User: A tyrosine on a strand of NrdH-redoxin, from Mycobacterium avium complex, lies at the heart of the site this nanobody covers. How do the two proteins meet?

Target: MAPLIVKLYSLPGSQCPGCKATKREFSHPKKRHIPYEEIRLDTTPGAVDYVKSLGYVQSPVVVVDYGDGVTLSWSGHQPTKIDQLRATLSETLSD

Starting nanobody: EVQLVESGGGVVQPGGSLRLSCVASRISVSTPIMAWYRQTPGNQRDWLATIFDGDEITYADSVKGRFTVSRDNAKNTVYLQMNSLRPEDTALYYCRDVIKNYWGQGTLVTVSS

The two are predicted to dock like this:
């Protein structure tokens, strides 16, 4: 199976408490790390338009690509979805 | 090893309905992420819908509003309810365990008068 690809569309933490909280969960010192690519909405051409095309108007936006047309995305800080993503990553390693 | 078996395919008139089933051969310890695809001859498999381990469901635009996915974990089964069927829905339908990358053999759906 191809590796999961996690992208975090963010603003600076001072402007986006949800972005700060999400990064903290992705790199939580007592939990499995979630590798991700950060894409800054304020400096990346096309990024704002892309997340708007998904229907989102608030940061952060997380997009997870499972391959073969399967994607999951959300906006805002969503701890339950992050926990589910972490569990999925653990399952792929225990294959 | 896990085998996936699709069933419920058949011949139906345009506007009709069918429900497909996907049964896993063994009970999983964790809730799997399951997806439905379809394929016509000479084309790649098209993604249709996914049900995630937290029960979120996503649909391809081409089937949204007409197809519904559901799951019965006690029966180790995922369903695809297909309503308002059209001739262009004619295809071989597959289920897939997304993380383990297991595919079923497919079940044929034919929509014609």

Expert: The structures and every shift in binding described here come from computation, not measurement. Residues are numbered sequentially along each chain, not by an antibody scheme.

That tyrosine is the target's Y66, which forms a hydrophobic patch with V70 and L72. The binder covers it with I33 in CDR1, T50 and F52 in CDR2, and V98 and I99 in CDR3. Its framework residues Y37 and W47 meet the target's loop at D68 and G69.

User: What does the first step, S30K+K100N, do?

Expert: Predicted affinity falls sharply. The binder's S30, in CDR1, hydrogen-bonds to the target's E91, while K100, in CDR3, has no lasting partner. The variant cannot be placed reliably, so its contacts are unknown, and neither mutation can be blamed alone.

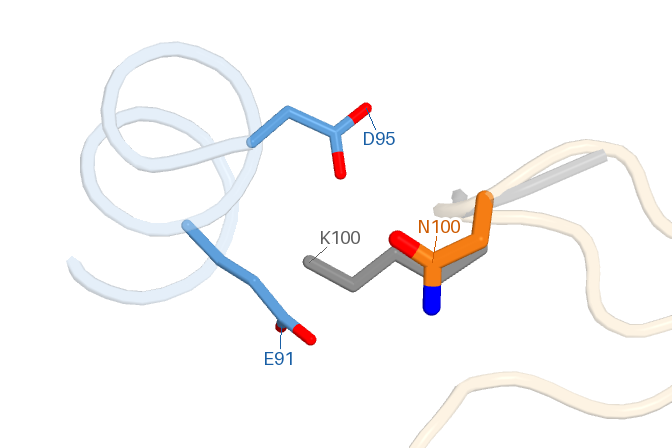
K100N laid onto the earlier pose near target E91 and D95, with the old side chain gray, the new one orange and target residues blue. In every panel, a dashed line is a polar contact in that particular model; only those that persist from model to model count as bonds in the text.

User: And S30T+A35Y, both in CDR1?

Expert: The pair is predicted to weaken binding greatly, and no dependable arrangement emerges. The binder's A35 only grazes the target's V70, so a tyrosine may lack room there, though this step cannot separate that from S30T.

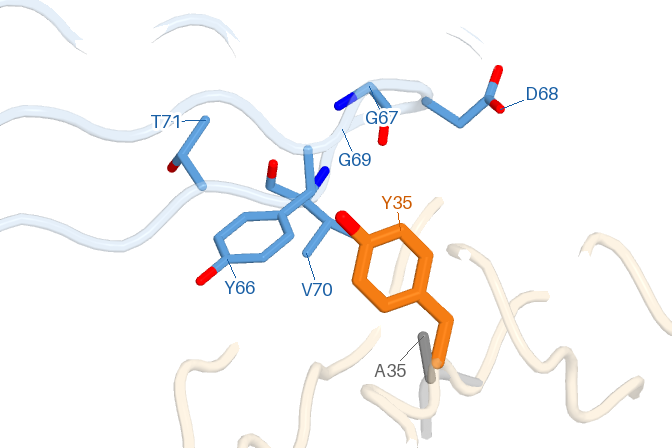
A35Y overlaid on the earlier pose, beside target Y66 through T71.

User: What about D53N+I99V?

Expert: Predicted affinity rises, and both mutations enter the working design. In CDR2, D53 only skims the target's helix, whereas N53 hydrogen-bonds to its T88 and the backbone of Q84. An amide can donate hydrogen bonds where a carboxylate cannot, which may explain the gain. But the smaller V99 also trades I99's contacts with target M1, Y66, T88 and T92 for E91, so the credit belongs to the pair.

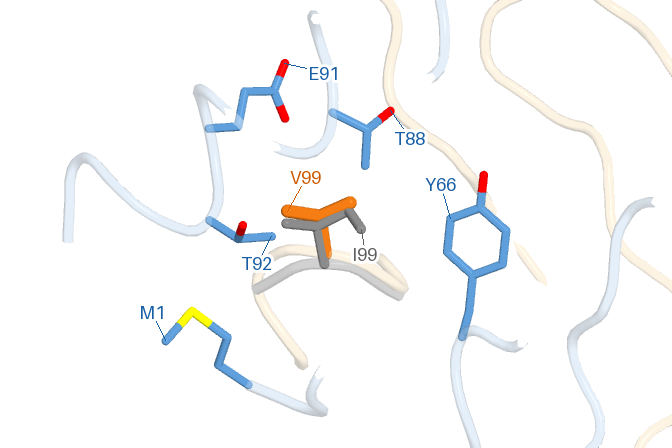
I99V with target M1, Y66, T88, E91 and T92.

User: How does F52H fare?

Expert: It is predicted to destabilize the complex severely. In the working design, F52 lies across the target's Y66, V70, T71 and L72; with histidine, no clear binding mode remains. A smaller, more polar ring probably covers this greasy surface poorly.

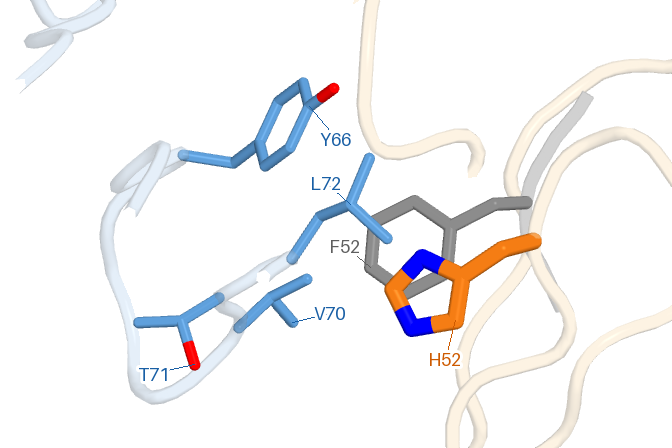
F52H with target Y66, V70, T71 and L72.

User: What happens with V98W in CDR3?

Expert: Predicted affinity falls a long way. Valine nestles against the target's Y66 and V70, while tryptophan keeps Y66 but leaves V70 for M1. Elsewhere, binder W47 shifts from target G69 to V70, binder I33 gains target T88, and binder Y37 loses its hydrogen bond to the target's D68 backbone. The bulky ring seems to push the interface out of register.

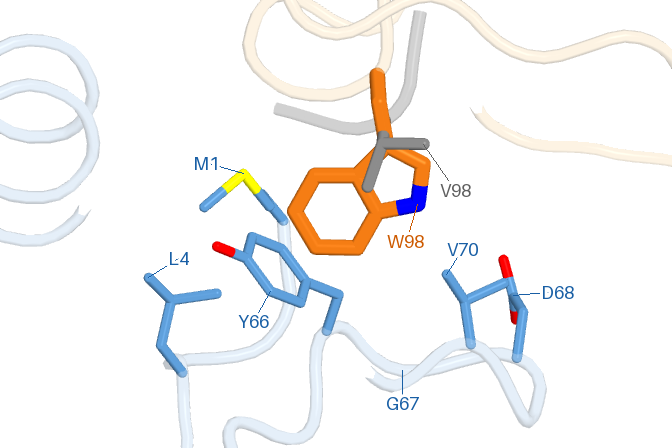
V98W among target M1, L4, Y66, G67, D68 and V70.

User: And E56D in CDR2?

Expert: This mutation is predicted to strengthen binding, and it joins the working design. Either acid rests against the target's L72 and forms a salt bridge with its K81, so the contacts do not explain the gain. Possibly the shorter aspartate gives up less freedom in making the same bridge.

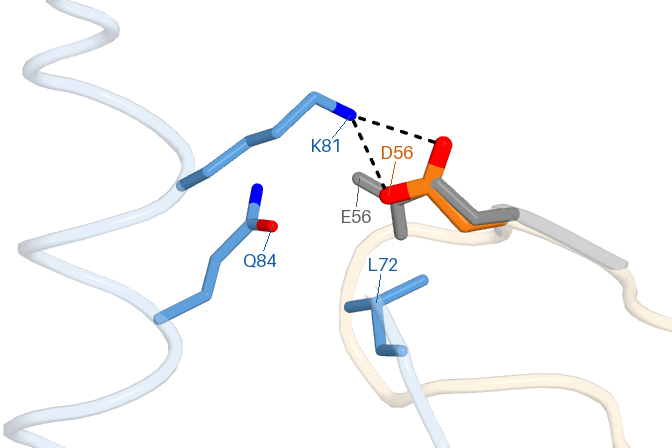
E56D with target L72, K81 and Q84.

User: What does R96S do?

Expert: It is predicted to weaken binding drastically. R96, in CDR3, lies against the target's D68 and forms a salt bridge with it. Serine has neither the reach nor the charge, which is probably why the variant has no reliable placement.

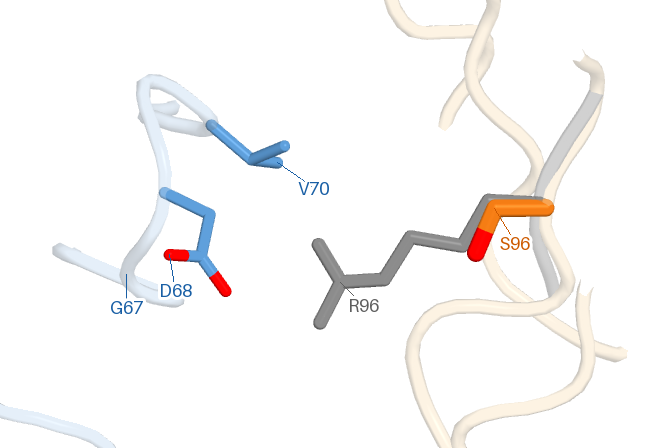
R96S superimposed on the earlier pose, near target G67, D68 and V70.

User: How about F52W+D56E?

Expert: Predicted affinity falls steeply, and the new contacts are uncertain. D56E restores the less favored partner for the target's K81, while tryptophan may be too large for phenylalanine's place on target Y66, V70 and L72. Their shares of the loss cannot be separated.

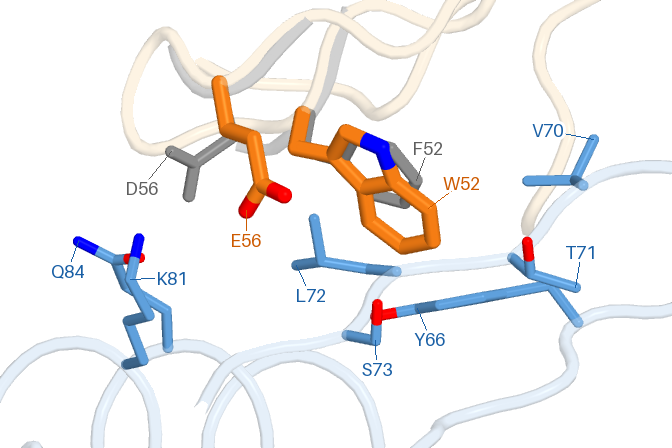
F52W+D56E laid onto the earlier pose, with target residues including Y66, V70, L72 and K81.

User: What comes of T58L in CDR2?

Expert: This step is predicted to destabilize the complex greatly. T58 merely brushes the target's T71 and L72, yet the leucine variant finds no convincing position. Such light contact does not account for the loss; threonine's small size or hydroxyl may matter locally.

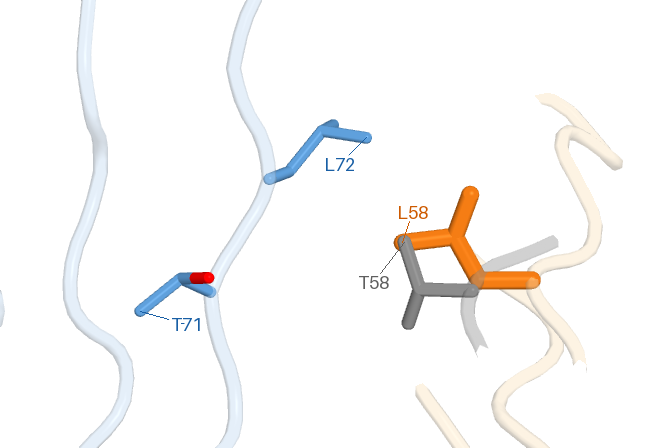
T58L beside target T71 and L72.

User: And F52V+G54S?

Expert: Together they are predicted to weaken binding substantially. V52 keeps the target's L72 but no longer reaches Y66 or V70, and S54 loses glycine's faint contact with target Q84. The binder's I33 and T50 also come off the patch, and its N53 loses the bond to the target's Q84 backbone. New hydrogen bonds from binder R96 to the target's backbone at Y66 and G67 apparently do not compensate.

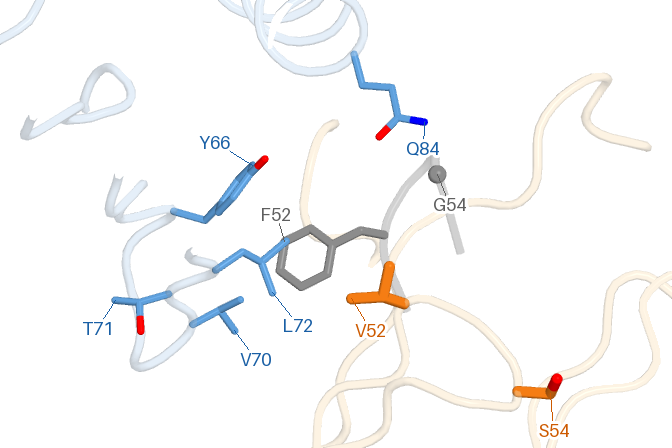
F52V+G54S with target Y66, V70, T71, L72 and Q84.

User: What about F52L+T58I?

Expert: A large fall in predicted affinity follows, with no trustworthy model of the complex. Leucine is hydrophobic but offers no flat ring to the target's Y66, V70 and L72, and isoleucine removes a hydroxyl near its T71. Either could contribute.

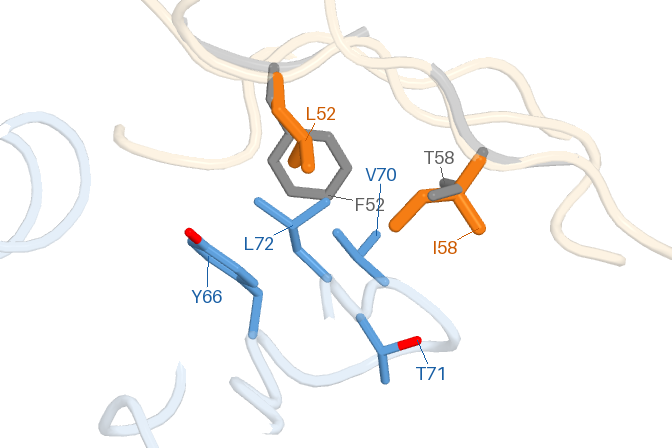
F52L+T58I overlaid on the earlier pose, with target Y66, V70, T71 and L72.

User: How does N53S+D56N turn out?

Expert: It is predicted to destabilize the complex markedly. S53 lacks asparagine's hydrogen bonds to target Q84 and T88, and the neutral N56 loses the salt bridge, hardly reaching target K81 or L72. CDR2 appears to lose its grip on the helix, even though binder R96 gains a hydrogen bond to the target's G67 backbone.

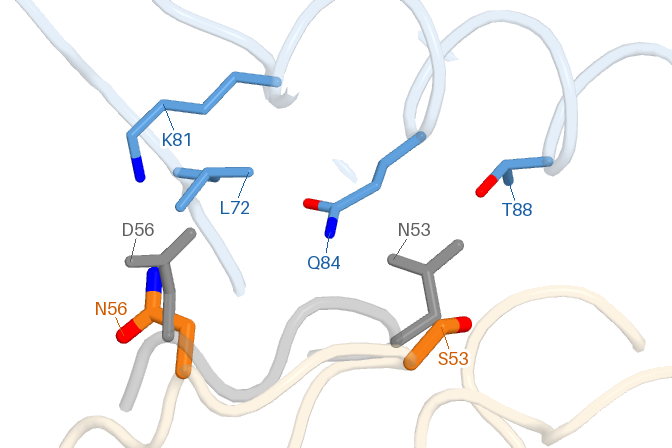
N53S+D56N with target L72, K81, Q84 and T88.

User: What does S30T do alone?

Expert: Predicted affinity is essentially unchanged, and the working design keeps serine. Both side chains carry a hydroxyl and hydrogen-bond to the target's E91. This points toward A35Y as the trouble in the second step, although the surrounding design differs.

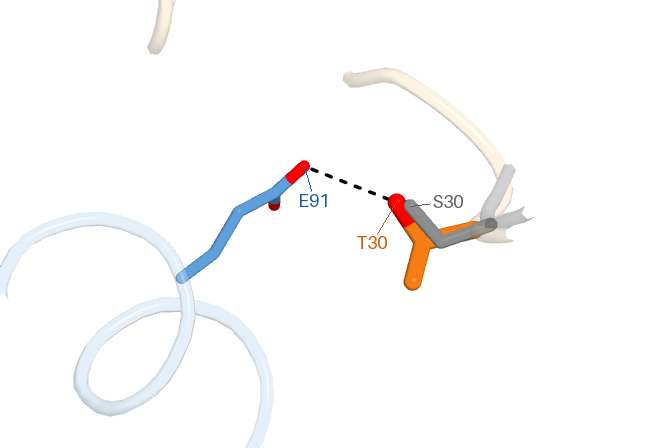
S30T beside target E91.

User: And G54D?

Expert: Binding is predicted to weaken sharply. G54, in CDR2, sits just within reach of the target's Q84, and the aspartate variant has no well-defined placement. The contacts say little here, but the loop may need glycine's backbone freedom or have no room for a side chain.

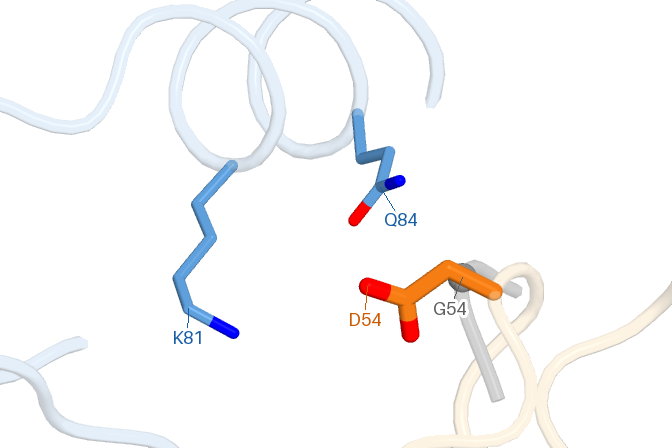
G54D superimposed on the earlier pose, near target K81 and Q84.

User: What happens with G54P+K100R?

Expert: Predicted affinity falls heavily, and how the variant sits is unclear. In the working design, K100 now lies against the target's D95 in a salt bridge. Arginine keeps that charge, whereas proline stiffens the backbone, so G54P is the likelier cause, though it is not isolated.

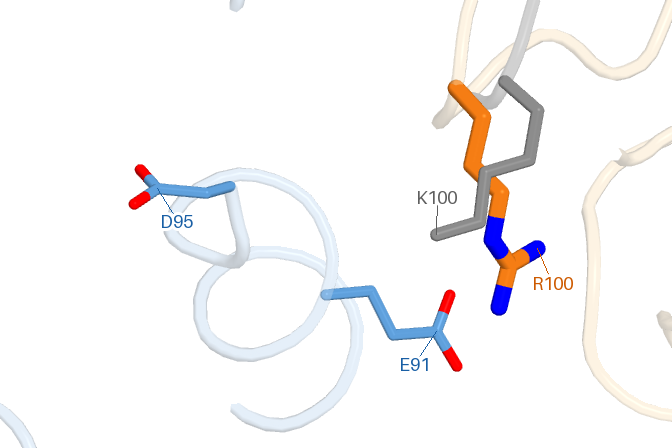
K100R with target E91 and D95.

User: How about N53D+T58N?

Expert: The pair is predicted to destabilize the complex considerably. N58 gains a hydrogen bond to the target's T71 backbone, but D53 gives up those to target Q84 and T88, leaving only glancing contact. That fits a need for the amide at binder position 53, though T58N may carry its own cost.

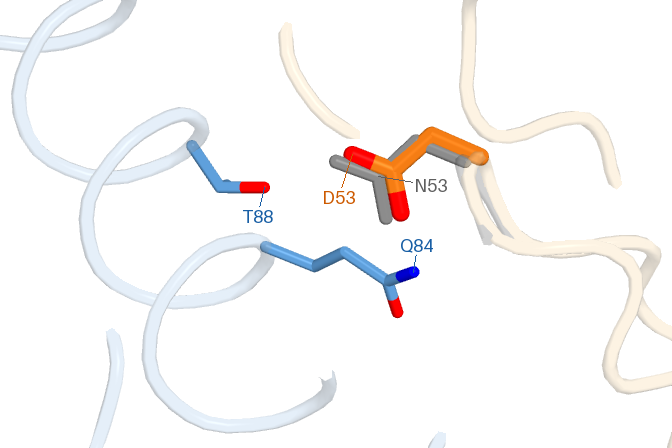
N53D with target Q84 and T88.

User: Which design comes out best overall?

Expert: The one carrying D53N+E56D+I99V. Its predicted affinity is far above that of the starting nanobody, and its interface is modelled with confidence.

Final nanobody: EVQLVESGGGVVQPGGSLRLSCVASRISVSTPIMAWYRQTPGNQRDWLATIFNGDDITYADSVKGRFTVSRDNAKNTVYLQMNSLRPEDTALYYCRDVVKNYWGQGTLVTVSS

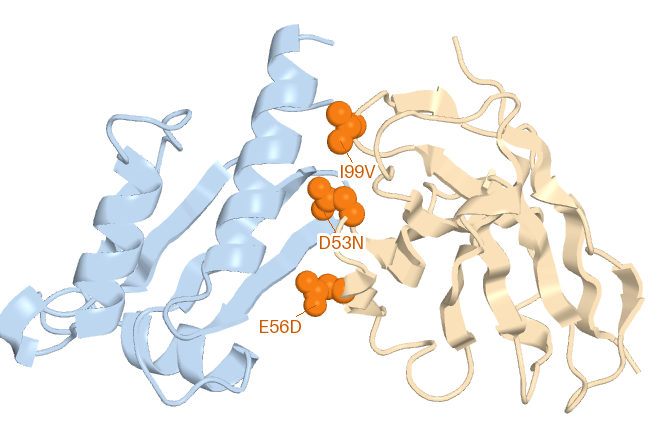
The whole final complex, target pale blue and binder pale orange, with side chains that differ from the start as orange spheres.

User: So what does this target want from a binder?

Expert: The predictions favor a closely fitted hydrophobic center over the target's Y66, V70 and L72, with phenylalanine at binder position 52 and a compact valine at 98, supported by I33 and T50. Every variant replacing F52 fares much worse, though only histidine is tried alone.

Around that center, they favor complementary charges: binder R96 for target D68, a short acid at binder 56 for target K81 and, less certainly, binder K100 for target D95. The target's helix appears to suit hydrogen-bond donors, with asparagine at binder 53 and serine or threonine at 30. The binder's V99, which ends up against target M1, is favored only as part of a pair with N53.

The predictions argue against adding bulk at binder position 98 and probably 35, removing the charge at 96 and probably 56, and replacing G54 or T58, which seem to matter despite making so little contact.